Scientist: The target is a nucleotidyltransferase family protein from Oligoflexus, possibly a single domain of it: MAIKISFDAQQLQEFCEEQKVKRLALFGSVLRDDFSPNSDIDVLVEFEEGQTPSLLWWPDMLERLSKIFGGRKVDLVTLKSLNPRLKPIVLAEAVNQYVQKR

The starting nanobody, numbered sequentially along its chain, is: EVQLVESGGGLVQAGGFLRLSCELRGSISDIDGVAWFRQAPGKEREFVAGMNFWTIYAEFVKGRFTISRDNAKSTVYLQMSSLKPEDTAIYFCARREGPFSLKFPDAYDYWGRGTQVTVSS

This is the structural model for those sequences.
Amino acid sequence: MAIKISFDAQQLQEFCEEQKVKRLALFGSVLRDDFSPNSDIDVLVEFEEGQTPSLLWWPDMLERLSKIFGGRKVDLVTLKSLNPRLKPIVLAEAVNQYVQKR
Amino acid sequence: EVQLVESGGGLVQAGGFLRLSCELRGSISDIDGVAWFRQAPGKEREFVAGMNFWTIYAEFVKGRFTISRDNAKSTVYLQMSSLKPEDTAIYFCARREGPFSLKFPDAYDYWGRGTQVTVSS
């Protein structure tokens, strides 16, 4: 049911608004019993159309997400990187943490 | 054209170690994602380790493997230790444009041919 980590939801909301994120969800080990203190966080993200971050933004973006998730390393997975076969599987597992009202 | 050439595989006893190398030929940015995947017979290709800004490992690695990169040599390494028979597989290196989605094989646009690692009990 629940994710196995806590974080500051306000900081996540501010991040998503600034980065034009349409949806942000968690999946992978953070939802399972094999989640550990050294586990990274798998983050599924969907950006607003045409708002994919430039290369200049990615180190800052990943570092900010890491701080939000307690200093853990983050693997950011874009929705566009999933093939049609995997997309419904990942979406069914993922637990939304932010969804833009639009 | 981007090419990836793996080397360093072989037969090793359980508890042993190997160092895999992946030479990246072509135009590769420092921020591009690089990763090692493995595939055992009858199984799907699975993520082992990747790097961009950070190093990221599959949960089964449990500290036994280290990914690293030598930009001067355009080479990515996988240092494997405490090897187990279940680590037996073909190991592939892969590269993708940009730093995201490191764990998903479909995100990678270039793949090496793989190098066999066999761990005997």

Colleague: Every structure and binding change here is computed by a model, and none is measured.

Scientist: Does L102P, in CDR3, improve predicted binding?

Colleague: No, it is a predicted regression. The backbone of the binder's Leu102 hydrogen-bonds to the target's Asp75, and with proline the model cannot place the nanobody reliably. Proline has no backbone NH to donate, which may be why.

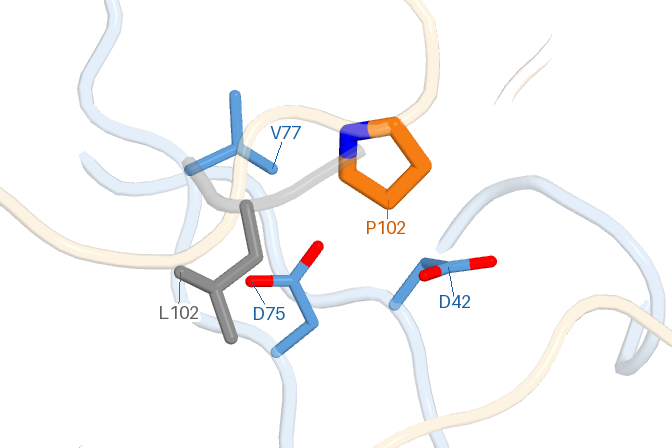
L102P laid onto the earlier pose near Asp42, Asp75 and Val77, with the old side chain gray, the new one orange and target residues blue. Each close-up shows one of several predicted models, with close polar atoms joined by dashes; the text goes by what most predictions agree on, which may be fewer bonds.

Scientist: Would F100E, also in CDR3, bind more weakly or more strongly?

Colleague: More strongly, the model predicts, so it becomes the current lead. Phe100 lies against the target's Trp58, Leu62 and Leu76. Glutamate gives up the leucines, keeps Trp58 and hydrogen-bonds to Thr78, while the binder's Ser101 loses its bond to the Thr78 backbone. The position seems to border polar groups that a carboxylate can use and a phenyl ring cannot.

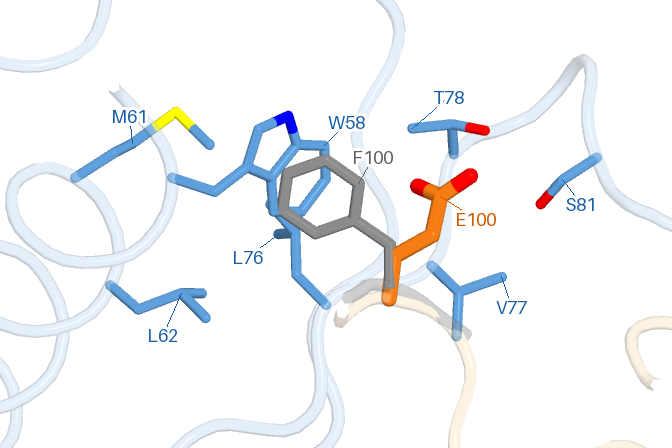
F100E with the target's Trp58, Leu62, Leu76, Thr78 and Ser81.

Scientist: True or false: L102P, now added to F100E, changes binding very little.

Colleague: False; predicted binding deteriorates sharply. Leu102 still makes its backbone bond to Asp75 in the current lead, and proline again leaves the pose uncertain. Glu100 apparently cannot compensate.

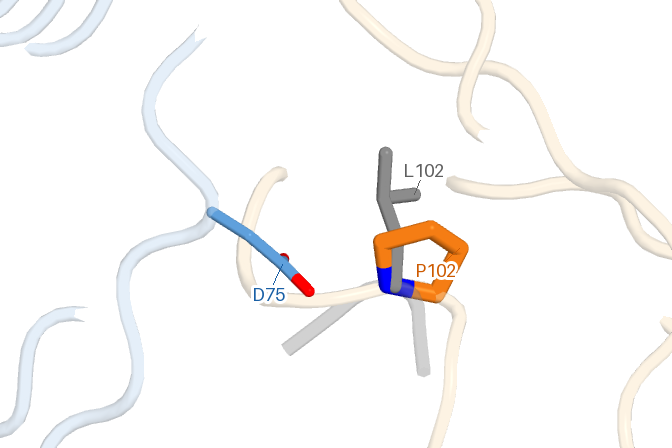
L102P beside the target's Asp75.

Scientist: Is K103D, the next position along, an improvement?

Colleague: No, a large predicted regression. Lys103 forms salt bridges with the target's Asp40 and Asp42, and its backbone bonds to Asp75. The aspartate variant has no dependable pose, probably because it brings negative charge into an already acidic cluster.

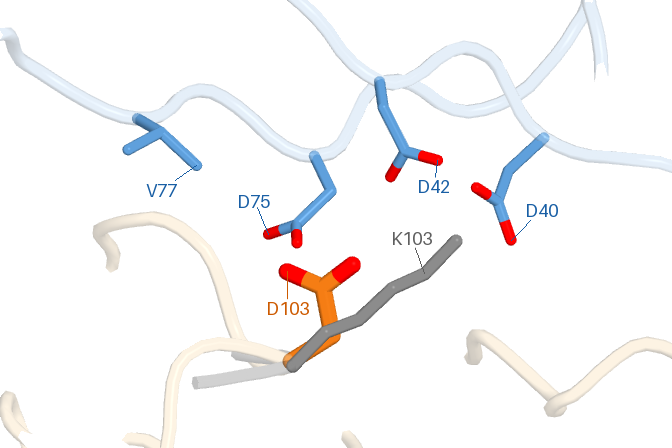
K103D laid onto the earlier pose near the target's Asp40, Asp42, Asp75 and Val77.

Scientist: Would G98Y in CDR3 be weaker or stronger than the current lead?

Colleague: Weaker, by prediction. Gly98 only grazes the target's Leu55, whereas tyrosine rests against it. The added contact doesn't explain the loss, though so large a ring may be awkward for the loop to accommodate.

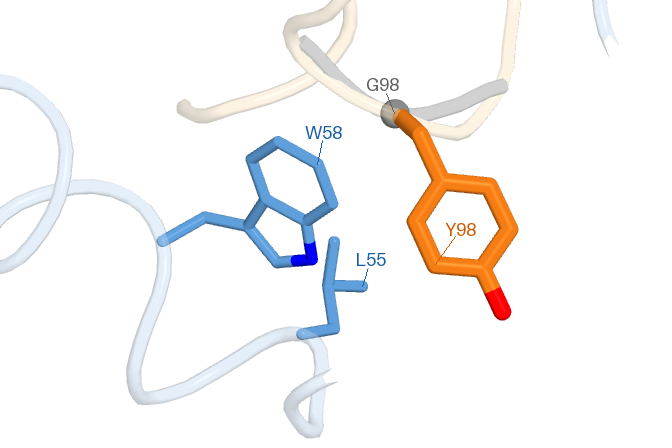
G98Y near the target's Leu55 and Trp58.

Scientist: True or false: its neighbor P99G makes little difference.

Colleague: False; modelled binding deteriorates. Pro99 sits against the target's Trp58, and with glycine no reliable pose emerges. Glycine removes the ring and frees the backbone, so the loop plausibly loses both a nonpolar contact and its shape.

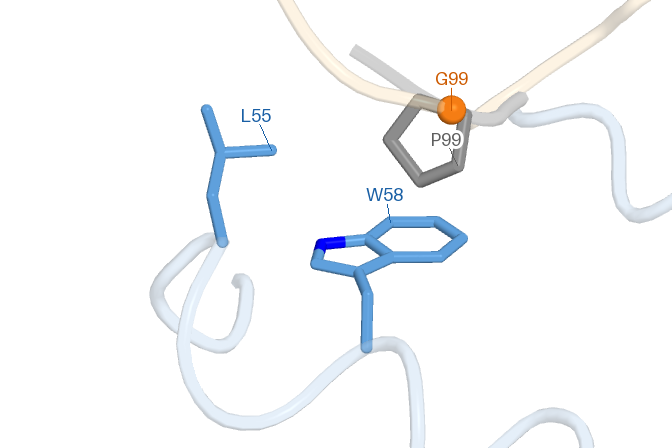
P99G near the target's Leu55 and Trp58.

Scientist: Does F53G, in CDR2, improve on the current lead?

Colleague: No, a regression is predicted. Phe53 covers Pro59 and Leu62 on a target helix, and without its ring the model is unsure where the nanobody sits. That nonpolar surface seems to need a nonpolar partner.

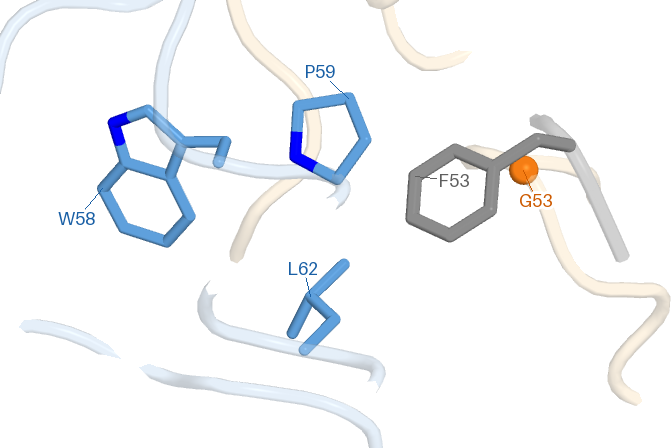
F53G with the target's Trp58, Pro59 and Leu62.

Scientist: Would G98V weaken binding or strengthen it?

Colleague: Probably neither; the predictions are roughly equal, and the current lead stays. Valine makes fuller contact with the target's Leu55, but the binder's Ile31 loses its contact there, while Trp54 gains a hydrogen bond to the target's Val74 backbone. The gains and the loss may simply cancel.

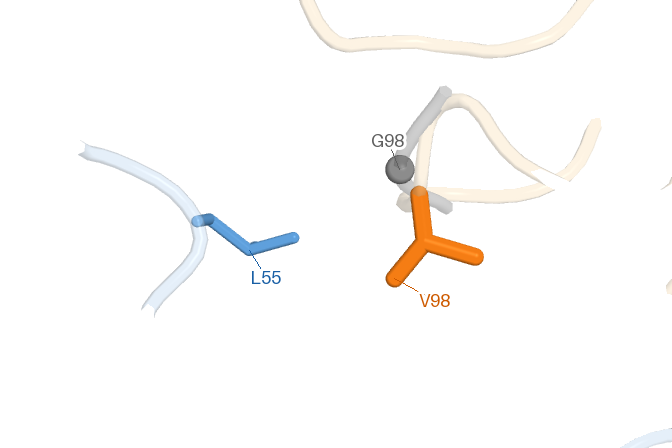
G98V beside the target's Leu55.

Scientist: True or false: E59Y, on the CDR2 side, leaves binding much as it is.

Colleague: False; predicted binding gets worse. Glu59 hydrogen-bonds to the target's Ser29 and Ser39 and touches Asp34, while tyrosine holds no lasting contact. Despite the nearby acid, a carboxylate appears well suited to those serines.

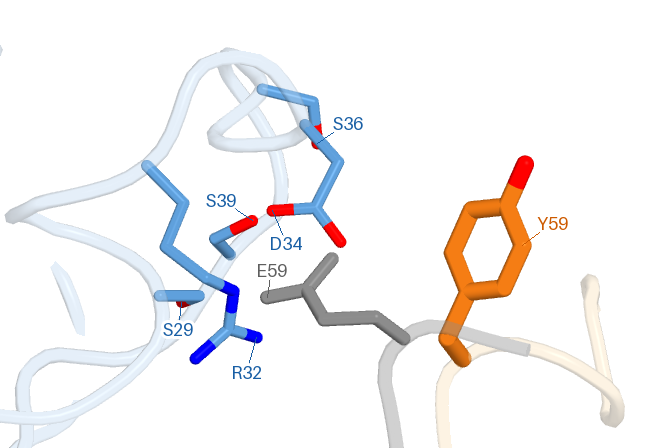
E59Y with the target's Ser29, Arg32, Asp34, Ser36 and Ser39.

Scientist: Does T55S in CDR2 represent an improvement?

Colleague: Yes, a predicted improvement, and it joins F100E in the current lead. Thr55 bonds to the target's Lys73 through both backbone and side chain. Serine keeps only the backbone bond, and the binder's Ser101 gains a backbone bond to Asp75. Dropping a methyl group may let the loops settle better, though the local contacts alone don't show why.

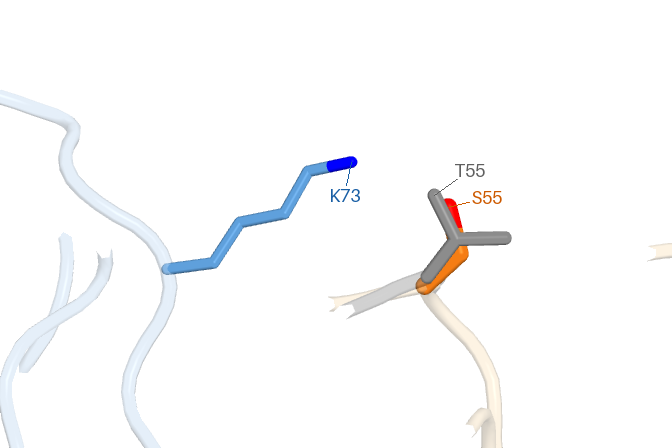
T55S beside the target's Lys73.

Scientist: Would F53Y bind more weakly or more strongly than that?

Colleague: More weakly, the model suggests. Tyrosine meets the target's Pro59 and Leu62 just as phenylalanine does, but the binder's Glu100 loses a hydrogen bond to the Thr78 backbone. The added hydroxyl finds no partner and may shift the fit. Together with the glycine result, this points to a plain hydrophobic ring.

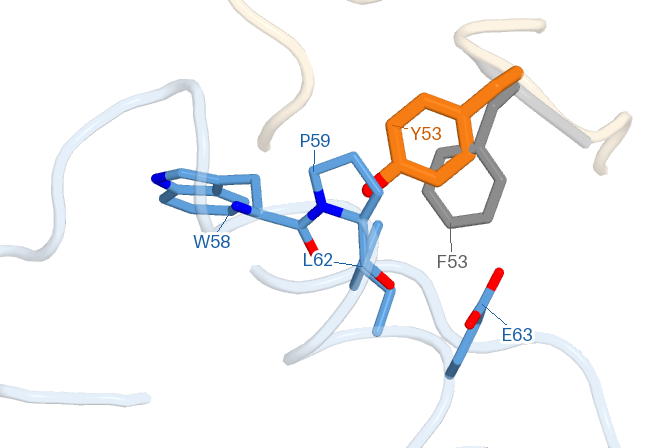
F53Y with the target's Trp58, Pro59, Leu62 and Glu63.

Scientist: True or false: L102N has little effect.

Colleague: False; computed binding deteriorates. The backbone bond to the target's Asp75 goes, and asparagine only brushes Asp75, Val77 and Leu82. The binder's Ser101 gains a bond to Asp75, but Trp54 leaves the target's Ser66 and Glu59 leaves Ser29. Asparagine does have a backbone NH, so leucine may also help hold the loop in a position where that bond can form.

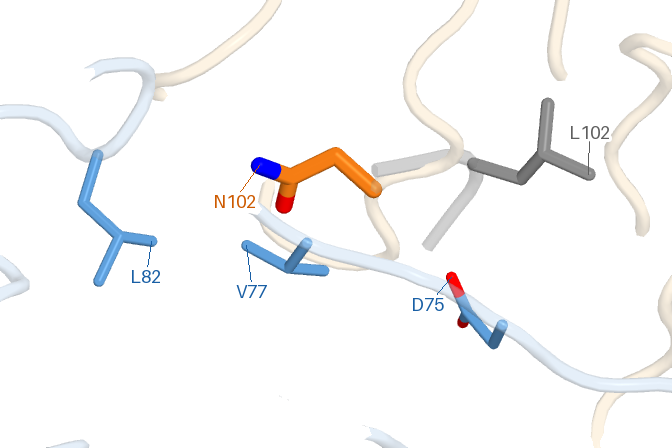
L102N with the target's Asp75, Val77 and Leu82.

Scientist: Is G98S an improvement?

Colleague: No; predicted binding is neither better nor worse, so glycine stays. Serine skims the target's Leu55 much as glycine does. Elsewhere the binder's Lys103 gains contact with Asp75, Ser101 loses its backbone bond to that residue, and Phe104 loses touch with the target's Val90. Position 98 seems to tolerate smaller side chains without profiting from them.

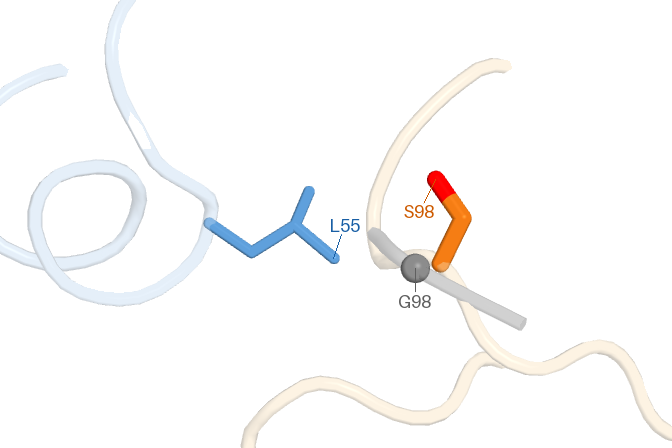
G98S beside the target's Leu55.

Scientist: Would S101V in CDR3 be weaker or stronger?

Colleague: Much weaker, by prediction. The backbone of Ser101 bonds to the target's Asp75 and pairs with the backbone of Leu76 on a strand. With valine, the pose becomes unreliable. Valine could make those backbone bonds in principle, so I suspect that its branched side chain crowds the strand, or that the hydroxyl is missed.

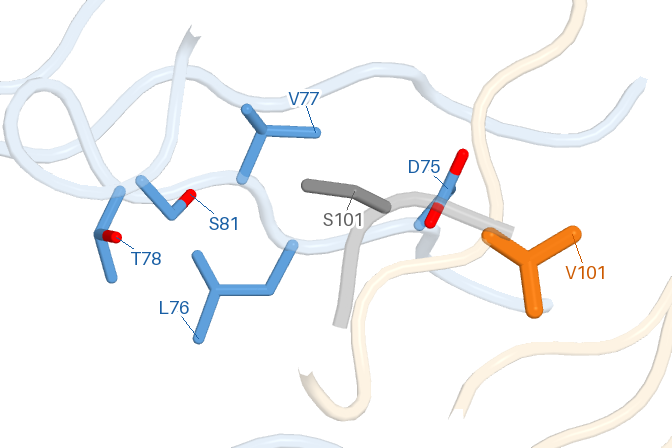
S101V with the target's Asp75, Leu76, Val77, Thr78 and Ser81.

Scientist: True or false: N52R in CDR2 changes binding very little.

Colleague: False; predicted binding improves greatly, and the mutation enters the current lead. Asn52 hardly reaches the target's Leu62, and arginine makes no persistent target contact. The binder's Glu59 gains contact with Asp34 but also lies close to the like-charged Asp40. Ser101 bonds to Asp75 through its side chain instead of its backbone, and Lys103 loses its backbone bond there.

These shifts don't explain so large a gain. Arginine might support the loops, or add useful positive charge near an acidic surface, but both are guesses.

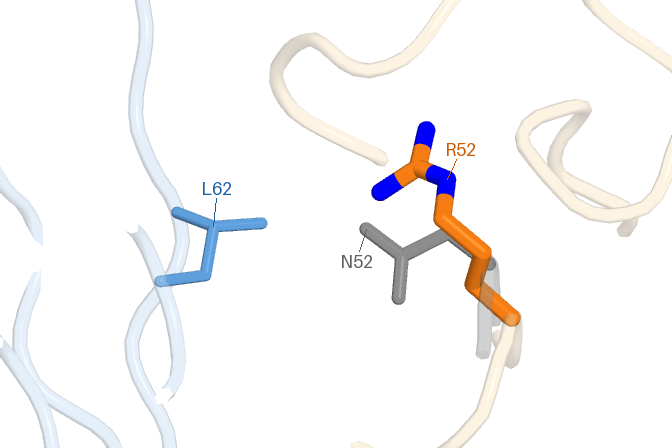
N52R near the target's Leu62.

Scientist: Does P99Y improve on this lead?

Colleague: No, it is a large predicted regression. Pro99 now touches the target's Leu55 and Trp58. Tyrosine keeps both and reaches Pro59, but the binder's Ile31 loses Leu55 and Glu100 loses its bond to the Thr78 backbone. The bulkier, less constrained residue probably displaces its neighbors.

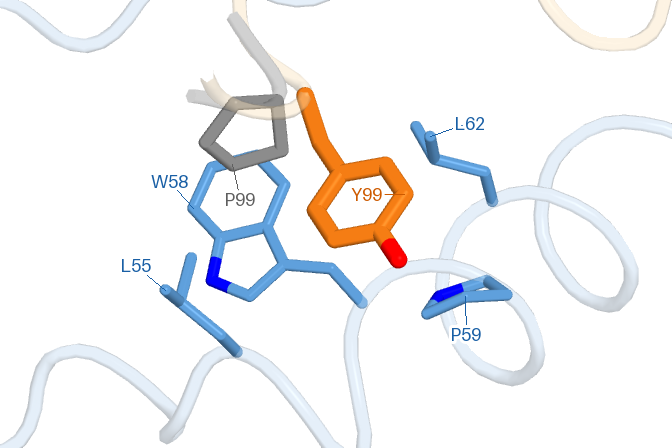
P99Y with the target's Leu55, Trp58, Pro59 and Leu62.

Scientist: Would P99F bind more weakly or more strongly?

Colleague: Far more weakly, according to the model. Phenylalanine also keeps Leu55 and Trp58, and Glu100 again loses the bond to the Thr78 backbone, so tyrosine's hydroxyl is unlikely to be the main problem. With glycine and both aromatics faring worse, proline's compact shape and fixed backbone look important.

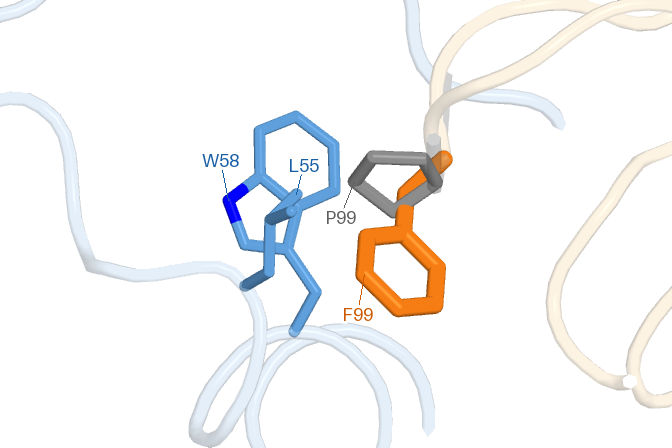
P99F with the target's Leu55 and Trp58.

Scientist: Which design comes out best overall?

Colleague: N52R/T55S/F100E, which has a confidently modelled interface and is predicted to bind far better than the starting nanobody: EVQLVESGGGLVQAGGFLRLSCELRGSISDIDGVAWFRQAPGKEREFVAGMRFWSIYAEFVKGRFTISRDNAKSTVYLQMSSLKPEDTAIYFCARREGPESLKFPDAYDYWGRGTQVTVSS

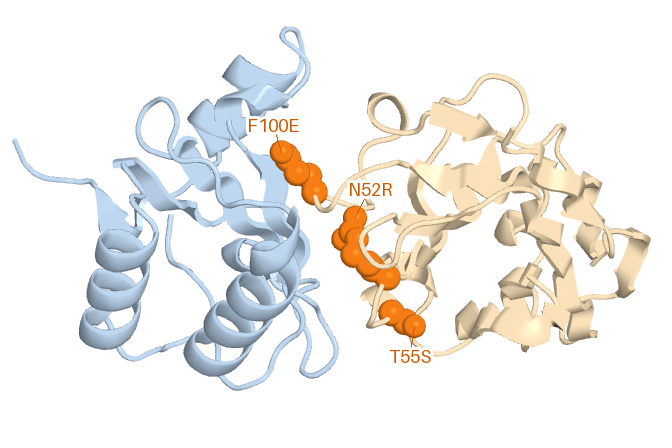
The whole final complex, with the target pale blue, the binder pale orange and the side chains that differ from the start as orange spheres.

Scientist: So what does this target want from a binder?

Colleague: The predictions favor a CDR3 shaped to fit along the target's Asp75 to Thr78 strand. That means proline at binder position 99 against Leu55 and Trp58, glutamate at 100 for Thr78 and Ser81, a small serine at 101 pairing with Leu76, leucine at 102 with its backbone bonded to Asp75, and a positive lysine at 103 for Asp40 and Asp42.

Around CDR2, they favor phenylalanine at 53 over the target's Pro59 and Leu62, serine at 55 beside Lys73, and glutamate at 59 for Ser29 and Ser39. Arginine at 52 helps too, apparently indirectly. The binder's Ile31, Trp54, Ile56 and Phe104 add nonpolar contact and Asp106 bonds to the target's Asn83, but no step varies them.

The predictions disfavor acid at 103, proline or asparagine at 102, valine at 101, glycine or aromatics at 99, glycine or tyrosine at 53, and tyrosine at 59 or 98. Extra bulk toward Leu55 and Trp58 brings no predicted gain, and preserving the loop's hydrogen bonds to the strand appears to matter more.